User: The target is a FLYWCH-type domain-containing protein from Pterygota, possibly one domain of a longer chain, and the binder is a nanobody. Residues are numbered straight along each chain, not by an antibody scheme.

Target: MENITSQRNREKFYENGFLYIFDKLSADEKTEFWRCEQKRHCKARVHIVNHEVVKSINMHNHEPSAAKVAADKIVTKIKKRAVETQESTCQVINECTQNTDIACQGALPNQQALKKLIRRKRNEINQAPSNPTTLADLEIREC

Starting nanobody: QVQLQESGGGLVQAGGSLRLSCAASGNISRTDPMGWYRQAPGKEREFVAAINYDGDTNYADSVKGRFTISRDNAKNTVYLQMNSLKPEDTAVYYCASGPGKYWGQGTQVTVSS

Here is the predicted structure of the unmutated complex.
């Protein structure tokens, strides 16, 4: 049975144009500790109980970015679709990015990084090296 | 609801000083951080300074040594002492509180040469 920490490590929390990643649970496990995803530069943290922020620590030292939040949601969608379908890497990227504006596109990883991310995510599930074995795999690489 | 009210902006000559205040009203968490951002015309809003409830502070590199942030927790008020002002400090200064949820209307600071 999957515990709460494993679920939270796969999730992001978005609020007011900022992005948080899970850090840990409190000692009594009733409070979730989340920190700004820019952890090297930003010390902002929030404490969450029942999906609500109950305390914040430090201000973000950077501006909020709706474009970065939108781009991260797209990357999350790409990771999910990569494991739910047998689409080519190009098809996954195209389907998940088709309605993005220019600001969001500028905040996304480049296409090669997205392809690598898809391949890495698929390998985690199969627990085996991913090698091209079909013409479809080769066509993806020419995209 | 929470309201943030800045005051103390104005026109000042380069090398001069100003003190900004931001008073928070309404039902805010007493432990939330408070801070200042600024936005010059045509530029993105940038971080200036912030202070936690316990007094721990953080500053943008461009203002370190010239600006000092302080807070009066009993009044839910934060202050920004701005010394040795430069023309590039000209901007609208915004007070913010919480995880970026509450923002003031801004106060204009203009530094002339």
């Amino acid at each position: 049975m999957e515990n709460i920490t494993s679920q939270r490590n796969r999730e992001k929390f978005y609020e007011n144009g900022f992005l948080y990643i899970f850090d840990k649970l409190s000692a009594d496990e009733k409070t979730e500790f989340w920190r700004c995803e820019q952890k090297r530069h930003c010390k902002a943290r929030v404490h969450i109980v029942n999906h609500e922020v109950v305390k914040s620590i430090n201000m973000h030292n950077h501006e909020p970015s709706a474009a970065k939040v939108a781009a991260d949601k797209i990357v999350t969608k790409i990771k999910k679709r990569a494991v739910e379908t047998q689409e080519s890497t190009c098809q996954v990227i195209n389907e998940c990015t088709q309605n993005t504006d220019i600001a969001c596109q500028g905040a996304l990883p480049n296409q090669q990084a997205l392809k690598k991310l898809i391949r890495r995510k698929r390998n985690e599930i199969n627990q085996a090296p991913s090698n091209p074995t079909t013409l479809a795999d080769l066509e993806i690489r020419e995209c | 609801q929470v309201q943030l009210q800045e005051s103390g902006g104005g026109l000042v000559q380069a090398g001069g000083s100003l003190r900004l205040s931001c008073a928070a009203s309404g039902n805010i968490s007493r432990t939330d951080p408070m801070g200042w951002y600024r936005q010059a015309p045509g530029k993105e809003r940038e971080f200036v300074a912030a202070i936690n409830y316990d007094g721990d502070t953080n500053y943008a590199d461009s203002v370190k040594g010239r600006f000092t942030i302080s807070r009066d927790n009993a009044k839910n008020t934060v202050y920004l002492q701005m010394n040795s002002l430069k023309p590039e400090d000209t901007a609208v200064y915004y007070c913010a509180s919480g995880p970026g949820k509450y923002w003031g209307q801004g106060t204009q600071v203009t530094v002339s040469s």

Structures and binding effects here are all computed from models, and no experiment has tested them.

Take M34F/G98T first. M34 is in CDR1, the first binding loop, and only grazes the target's M59. G98 is in CDR3, the third loop, and lightly touches the target's S56 and M59. Would the M34F/G98T mutant bind the target less well than the current lead, which is the starting design?

Reply: No, it is predicted to bind about as well, so the lead stays as it was. F34 still only grazes M59, while T98 makes slight contact with the target's N16 and S56. Nearby, the binder's P99 gains contact with M59 and H60, and its W103 with P64. Those extra contacts bring no clear predicted benefit, and the contacts don't explain why.

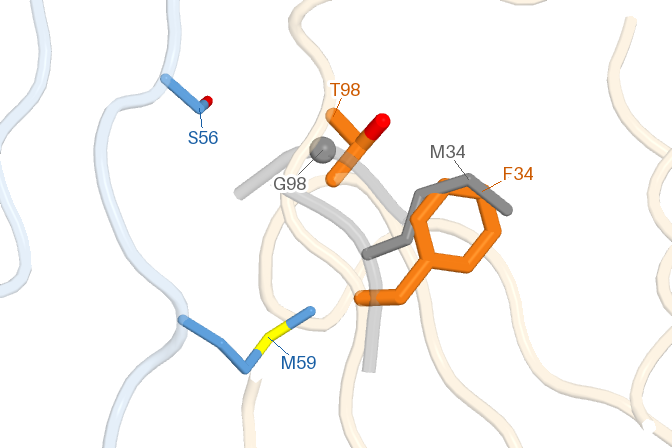
M34F/G98T near the target's S56 and M59, with the old side chains in gray, the new ones in orange and the target's residues in blue. Dashes in these pictures mark polar contacts in a single prediction; a bond that most other predictions lack is treated as absent in the text.

User: Suppose P33W/S97G were introduced into the binder. P33, in CDR1, rests against the target's S56, N58 and M59, and S97, in CDR3, lightly touches M59. What would happen to binding?

Reply: It would probably weaken, so this mutant is not carried forward. The model gives no trustworthy placement for either new residue. Tryptophan is much larger than proline and may crowd the site, but S97G came with it, so neither swap can be blamed alone.

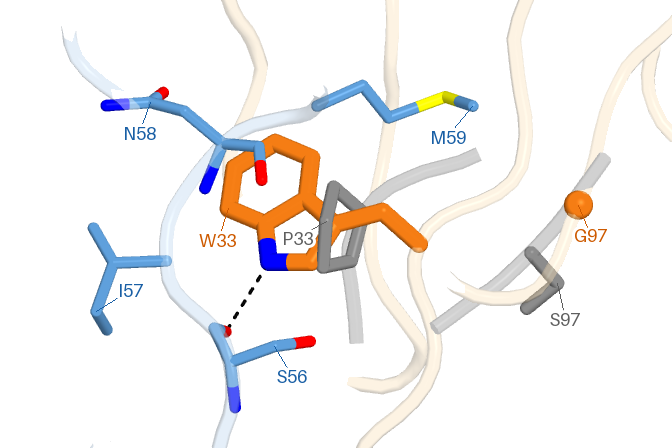
P33W/S97G beside the target's S56, I57, N58 and M59.

User: Now T31P/P33Y, both in CDR1. T31 brushes the target's K55 and S56, and P33 has the contacts just described, with S56, N58 and M59. Is binding lost with this pair?

Reply: Yes, binding is predicted to decline, and the lead is unchanged. Again the new residues can't be placed with confidence. Tyrosine is another large aromatic side chain in proline's spot, so crowding is a possible reason, though T31P may contribute as well.

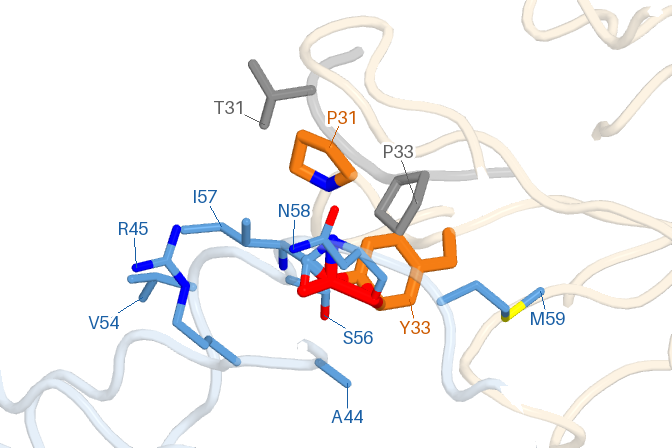
T31P/P33Y, drawn with target residues including S56, N58 and M59.

User: Next is a single swap in CDR1, D32L. D32 hydrogen-bonds to the target's S56. Does the D32L mutant show enhanced affinity over the current lead?

Reply: No, its predicted affinity is diminished, and D32 stays. L32 has no reliable modeled position, so its contacts can't be read. The likely reason is polarity: leucine's side chain cannot form the hydrogen bond that aspartate makes with S56.

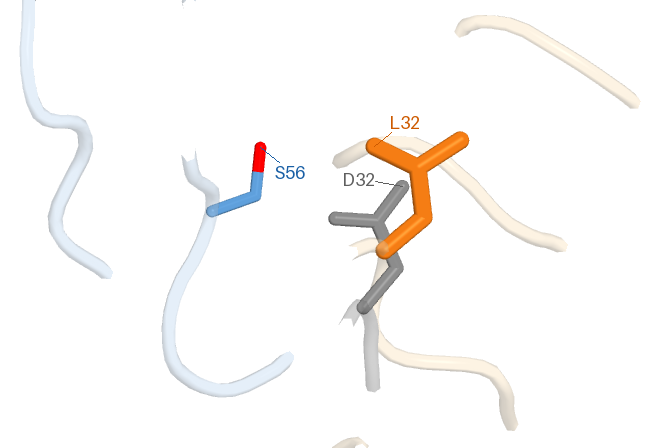
D32L at the target's S56.

User: And D32F, at the same position and with the same hydrogen bond to S56 at stake? Would that mutant bind less well than the current lead?

Reply: Yes, less well, according to the prediction, so D32 is kept. F32 isn't confidently placed either. Phenylalanine is aromatic where leucine is not, but its side chain also lacks any hydrogen-bonding group, so the same inference covers both swaps.

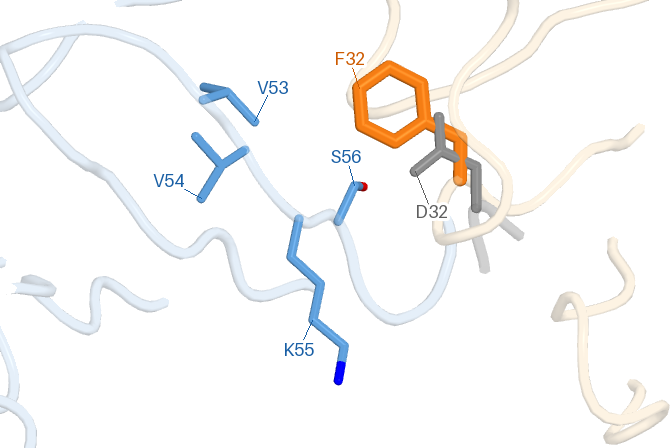
D32F near the target's K55 and S56.

User: Suppose A50L were introduced. A50 is in CDR2, the second loop, and sits against the target's M59. What would happen to binding?

Reply: It would probably weaken, and A50 remains in the lead. The model offers no dependable position for L50. Leucine is greasy enough to suit a methionine, so size is the likelier problem: there may be no room for a bigger side chain here.

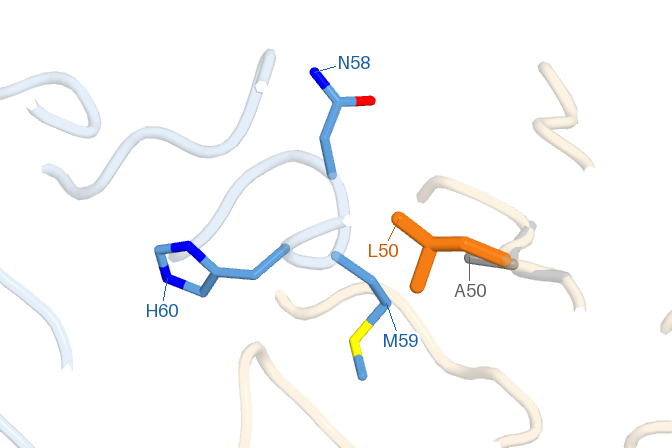
A50L laid onto the earlier design's pose, near the target's N58, M59 and H60.

User: Let's move to CDR3 with P99Q. P99 rests against the target's S56. Is binding lost with this swap?

Reply: No, binding is predicted to be gained, and P99Q is carried forward into a new lead. Q99 keeps the contact with S56, adds H60, and its side chain hydrogen-bonds to the backbone of N58 and H60. Elsewhere, the binder's Y37 gains a hydrogen bond to the backbone of H62, and W103 touches P64. The probable reason is that glutamine's polar side chain can form hydrogen bonds, which proline's cannot.

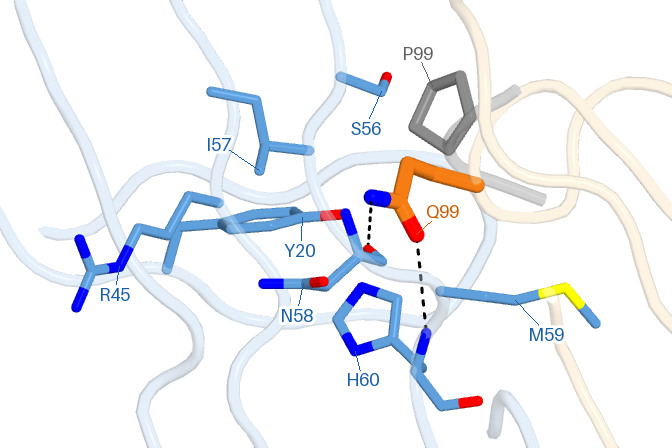
P99Q among target residues including S56, N58 and H60.

User: What about Q99P/K101Y, made on that new lead? Q99 has the contacts you just listed, and K101, also in CDR3, lightly touches the target's N16. Does this mutant show enhanced affinity over the current lead?

Reply: No, it is predicted to be diminished, so Q99 and K101 both stay. Neither new residue is placed reliably. Putting proline back removes the side chain that made the hydrogen bonds, which probably accounts for at least part of the loss. What K101Y adds can't be separated out.

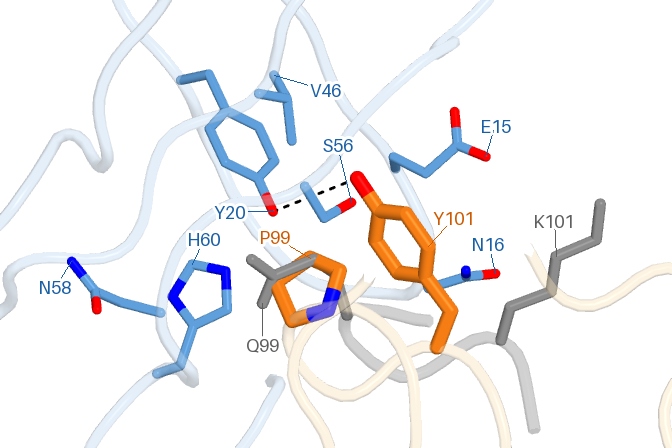
Q99P/K101Y with target residues including N16, S56, N58 and H60.

User: Consider Y53R/G100Q. Y53, in CDR2, has no steady contact with the target, while G100, in CDR3, brushes the target's N16 and F18. Would this mutant bind less well than the current lead?

Reply: No, it is predicted to bind better, and both swaps are carried forward. The side chain of Q100 hydrogen-bonds to the backbone of H60 and H62, whereas R53 still finds no steady partner. The whole pose shifts too: the binder's D54 forms a salt bridge with the target's K55, and N52 hydrogen-bonds to the backbone of S56, while P33 loses N58 and Y37 loses its bond to H62. The new contacts point towards Q100, since glycine has no side chain to offer, but the two swaps were not tested apart.

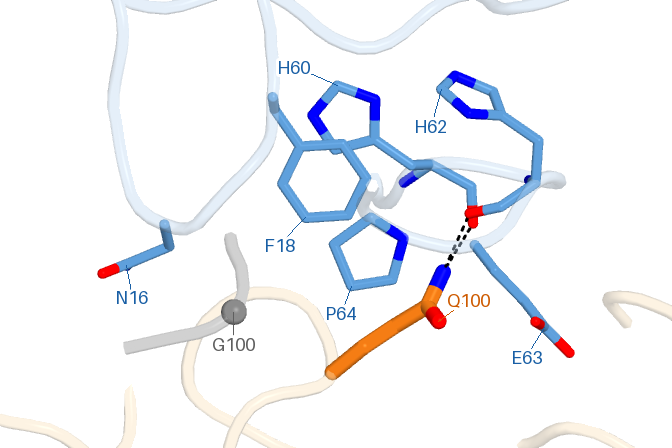
The G100Q part of Y53R/G100Q, near the target's F18, H60 and H62.

User: Suppose P33I/N58D were introduced into this lead. P33 now rests against the target's S56 and M59, and the binder's own N58, in CDR2, lies against the target's N58. What would happen to binding?

Reply: It would likely improve, and both swaps join the lead. I33 reaches S56, I57, N58 and M59. D58 stays against the target's N58 and forms a salt bridge with the target's K43, as opposite charges can. The binder's Q99 also gains contact with F18. Either swap, or both, could be behind the predicted gain.

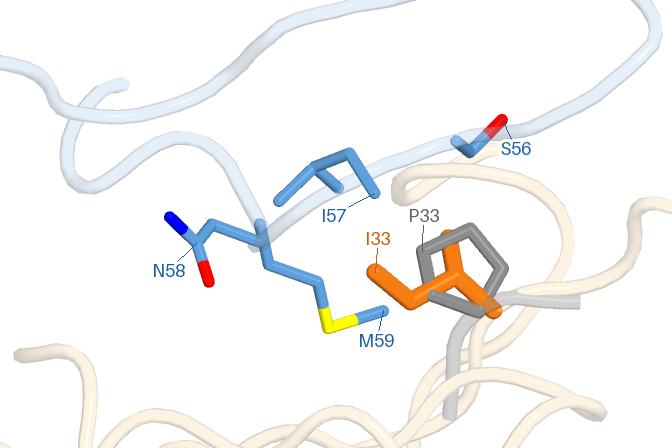
The P33I part of P33I/N58D, against the target's S56, I57, N58 and M59.

User: Back to CDR3 with Q100N/K101Y. Q100 lies against the target's F18 and hydrogen-bonds to the backbone of H60 and H62, and K101 rests against N16. Is binding lost with this pair?

Reply: Yes, binding is predicted to decline by a large margin, so the lead is unchanged. N100 still touches F18 but no longer makes the two hydrogen bonds, and Y101 keeps its contact with N16. The binder's F47 also loses N61, and Q99 loses its bond to the backbone of H60. Asparagine carries the same polar group as glutamine on a shorter side chain, so reach may be the problem, but K101Y could share the blame.

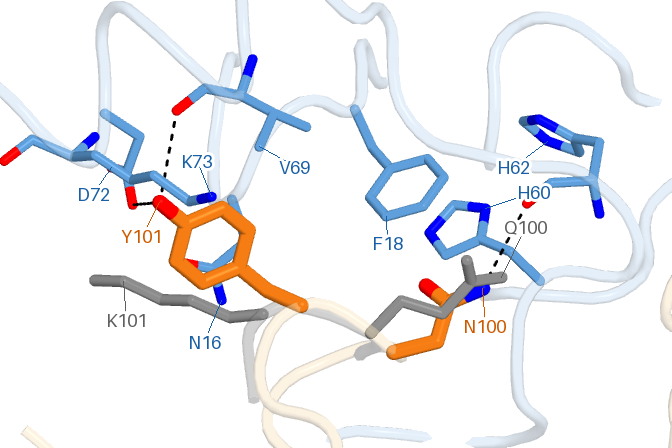
Q100N/K101Y with the old binder laid onto the new pose, near the target's N16, F18, H60 and H62.

User: Try Q99F alone. In the current lead, Q99 touches the target's F18, M59 and H60, its side chain hydrogen-bonds to the backbone of N58 and H60, and its own backbone bonds to N16. Does the Q99F mutant show enhanced affinity over the current lead?

Reply: No, it is predicted to be greatly diminished, and Q99 stays. F99 has no position the model can vouch for. Like proline, phenylalanine has no side-chain group able to replace glutamine's hydrogen bonds, which is the likely reason.

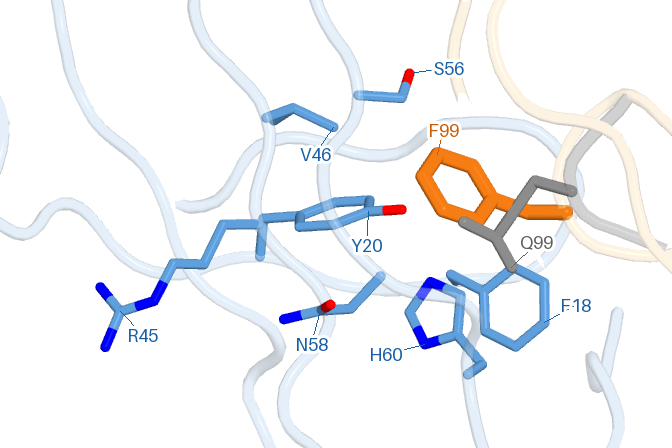
Q99F among target residues including F18, N58 and H60.

User: Next is A96F/S97K, at the start of CDR3. Both old residues just graze the target's M59. Would this mutant bind less well than the current lead?

Reply: Yes, far less well by prediction, so neither swap is kept. The model cannot settle where F96 or K97 goes. Both are much bulkier than the residues they replace, so crowding is plausible, but the pair doesn't show which one matters.

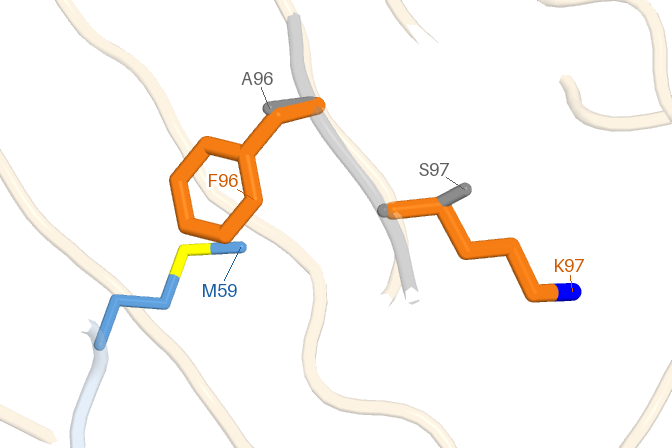
A96F/S97K laid onto the earlier design's pose, near the target's M59.

User: Suppose A96G were introduced on its own, trimming away the small side chain that grazes M59. What would happen to binding?

Reply: It would probably weaken, and by a lot, so A96 stays. G96 still grazes M59 much as alanine did, and the contacts don't explain so large a predicted drop.

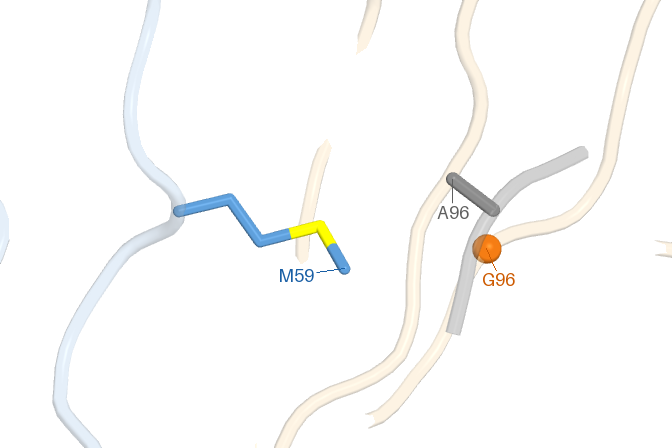
A96G beside the target's M59.

User: And A96I, which enlarges that same side chain next to M59? Is binding lost?

Reply: Yes, binding is predicted to decline, and alanine is retained. I96 makes fuller contact with M59, yet the binder's Q100 loses its contact with F18. The extra bulk may disturb the neighboring part of the loop, costing more than the new contact returns.

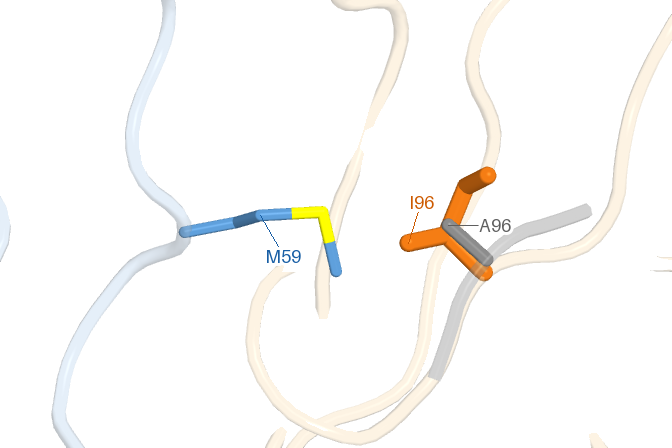
A96I against the target's M59.

User: Which design leads overall, and what does this target want from a binder?

Reply: The overall best is the starting nanobody with P99Q, Y53R/G100Q and P33I/N58D. It is predicted to bind far better than the start, with moderate confidence in its modeled interface.

Best design: QVQLQESGGGLVQAGGSLRLSCAASGNISRTDIMGWYRQAPGKEREFVAAINRDGDTDYADSVKGRFTISRDNAKNTVYLQMNSLKPEDTAVYYCASGQQKYWGQGTQVTVSS

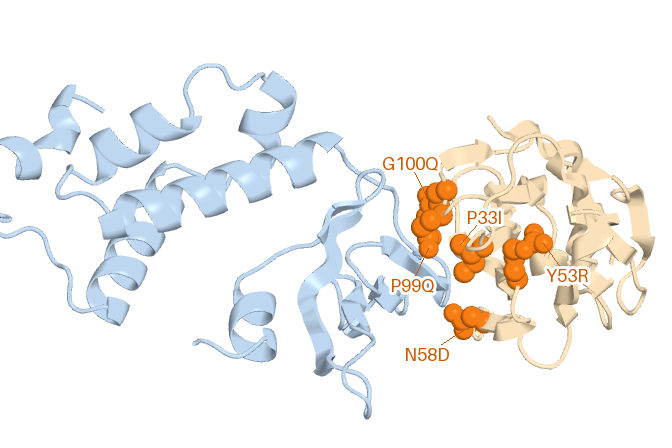
The whole final complex, with the target in pale blue, the binder in pale orange, and the side chains that differ from the start as orange spheres.

User: So which positions carry the interface, and what should each one hold?

Reply: In CDR3, the predictions favor glutamine at 99, where a polar side chain can hydrogen-bond to the target's backbone around N58 and H60; proline and phenylalanine both fare worse. Glutamine at 100 appears to do similar work at H60 and H62, though it was only ever tested alongside other swaps. Position 96 favors alanine: glycine and isoleucine each weaken predicted binding, as does phenylalanine paired with S97K. K101 is unresolved, because tyrosine there always came with a second change.

In CDR1, isoleucine at 33 suits the patch formed by S56, I57, N58 and M59, although it arrived with N58D. Tryptophan and tyrosine there did worse, also in pairs. Aspartate at 32 is favored over leucine and phenylalanine, but that comes from the starting pose, and D32 has no listed contact in the final one.

In CDR2, position 50 favors a small alanine against M59. Acidic residues suit the target's lysines: D54 and D56 pair with K55, and D58 with K43. In the framework, R45 pairs with E63, while Y37 and F47 lie against M59; none of these three was varied.

What to avoid, then, is bulk at 50 and 96, large aromatics at 33, and side chains at 99 that cannot hydrogen-bond. Charge needs care too: the binder's K64 sits close to the target's K43, a like-charge pairing that general chemistry disfavors but that no swap here tests.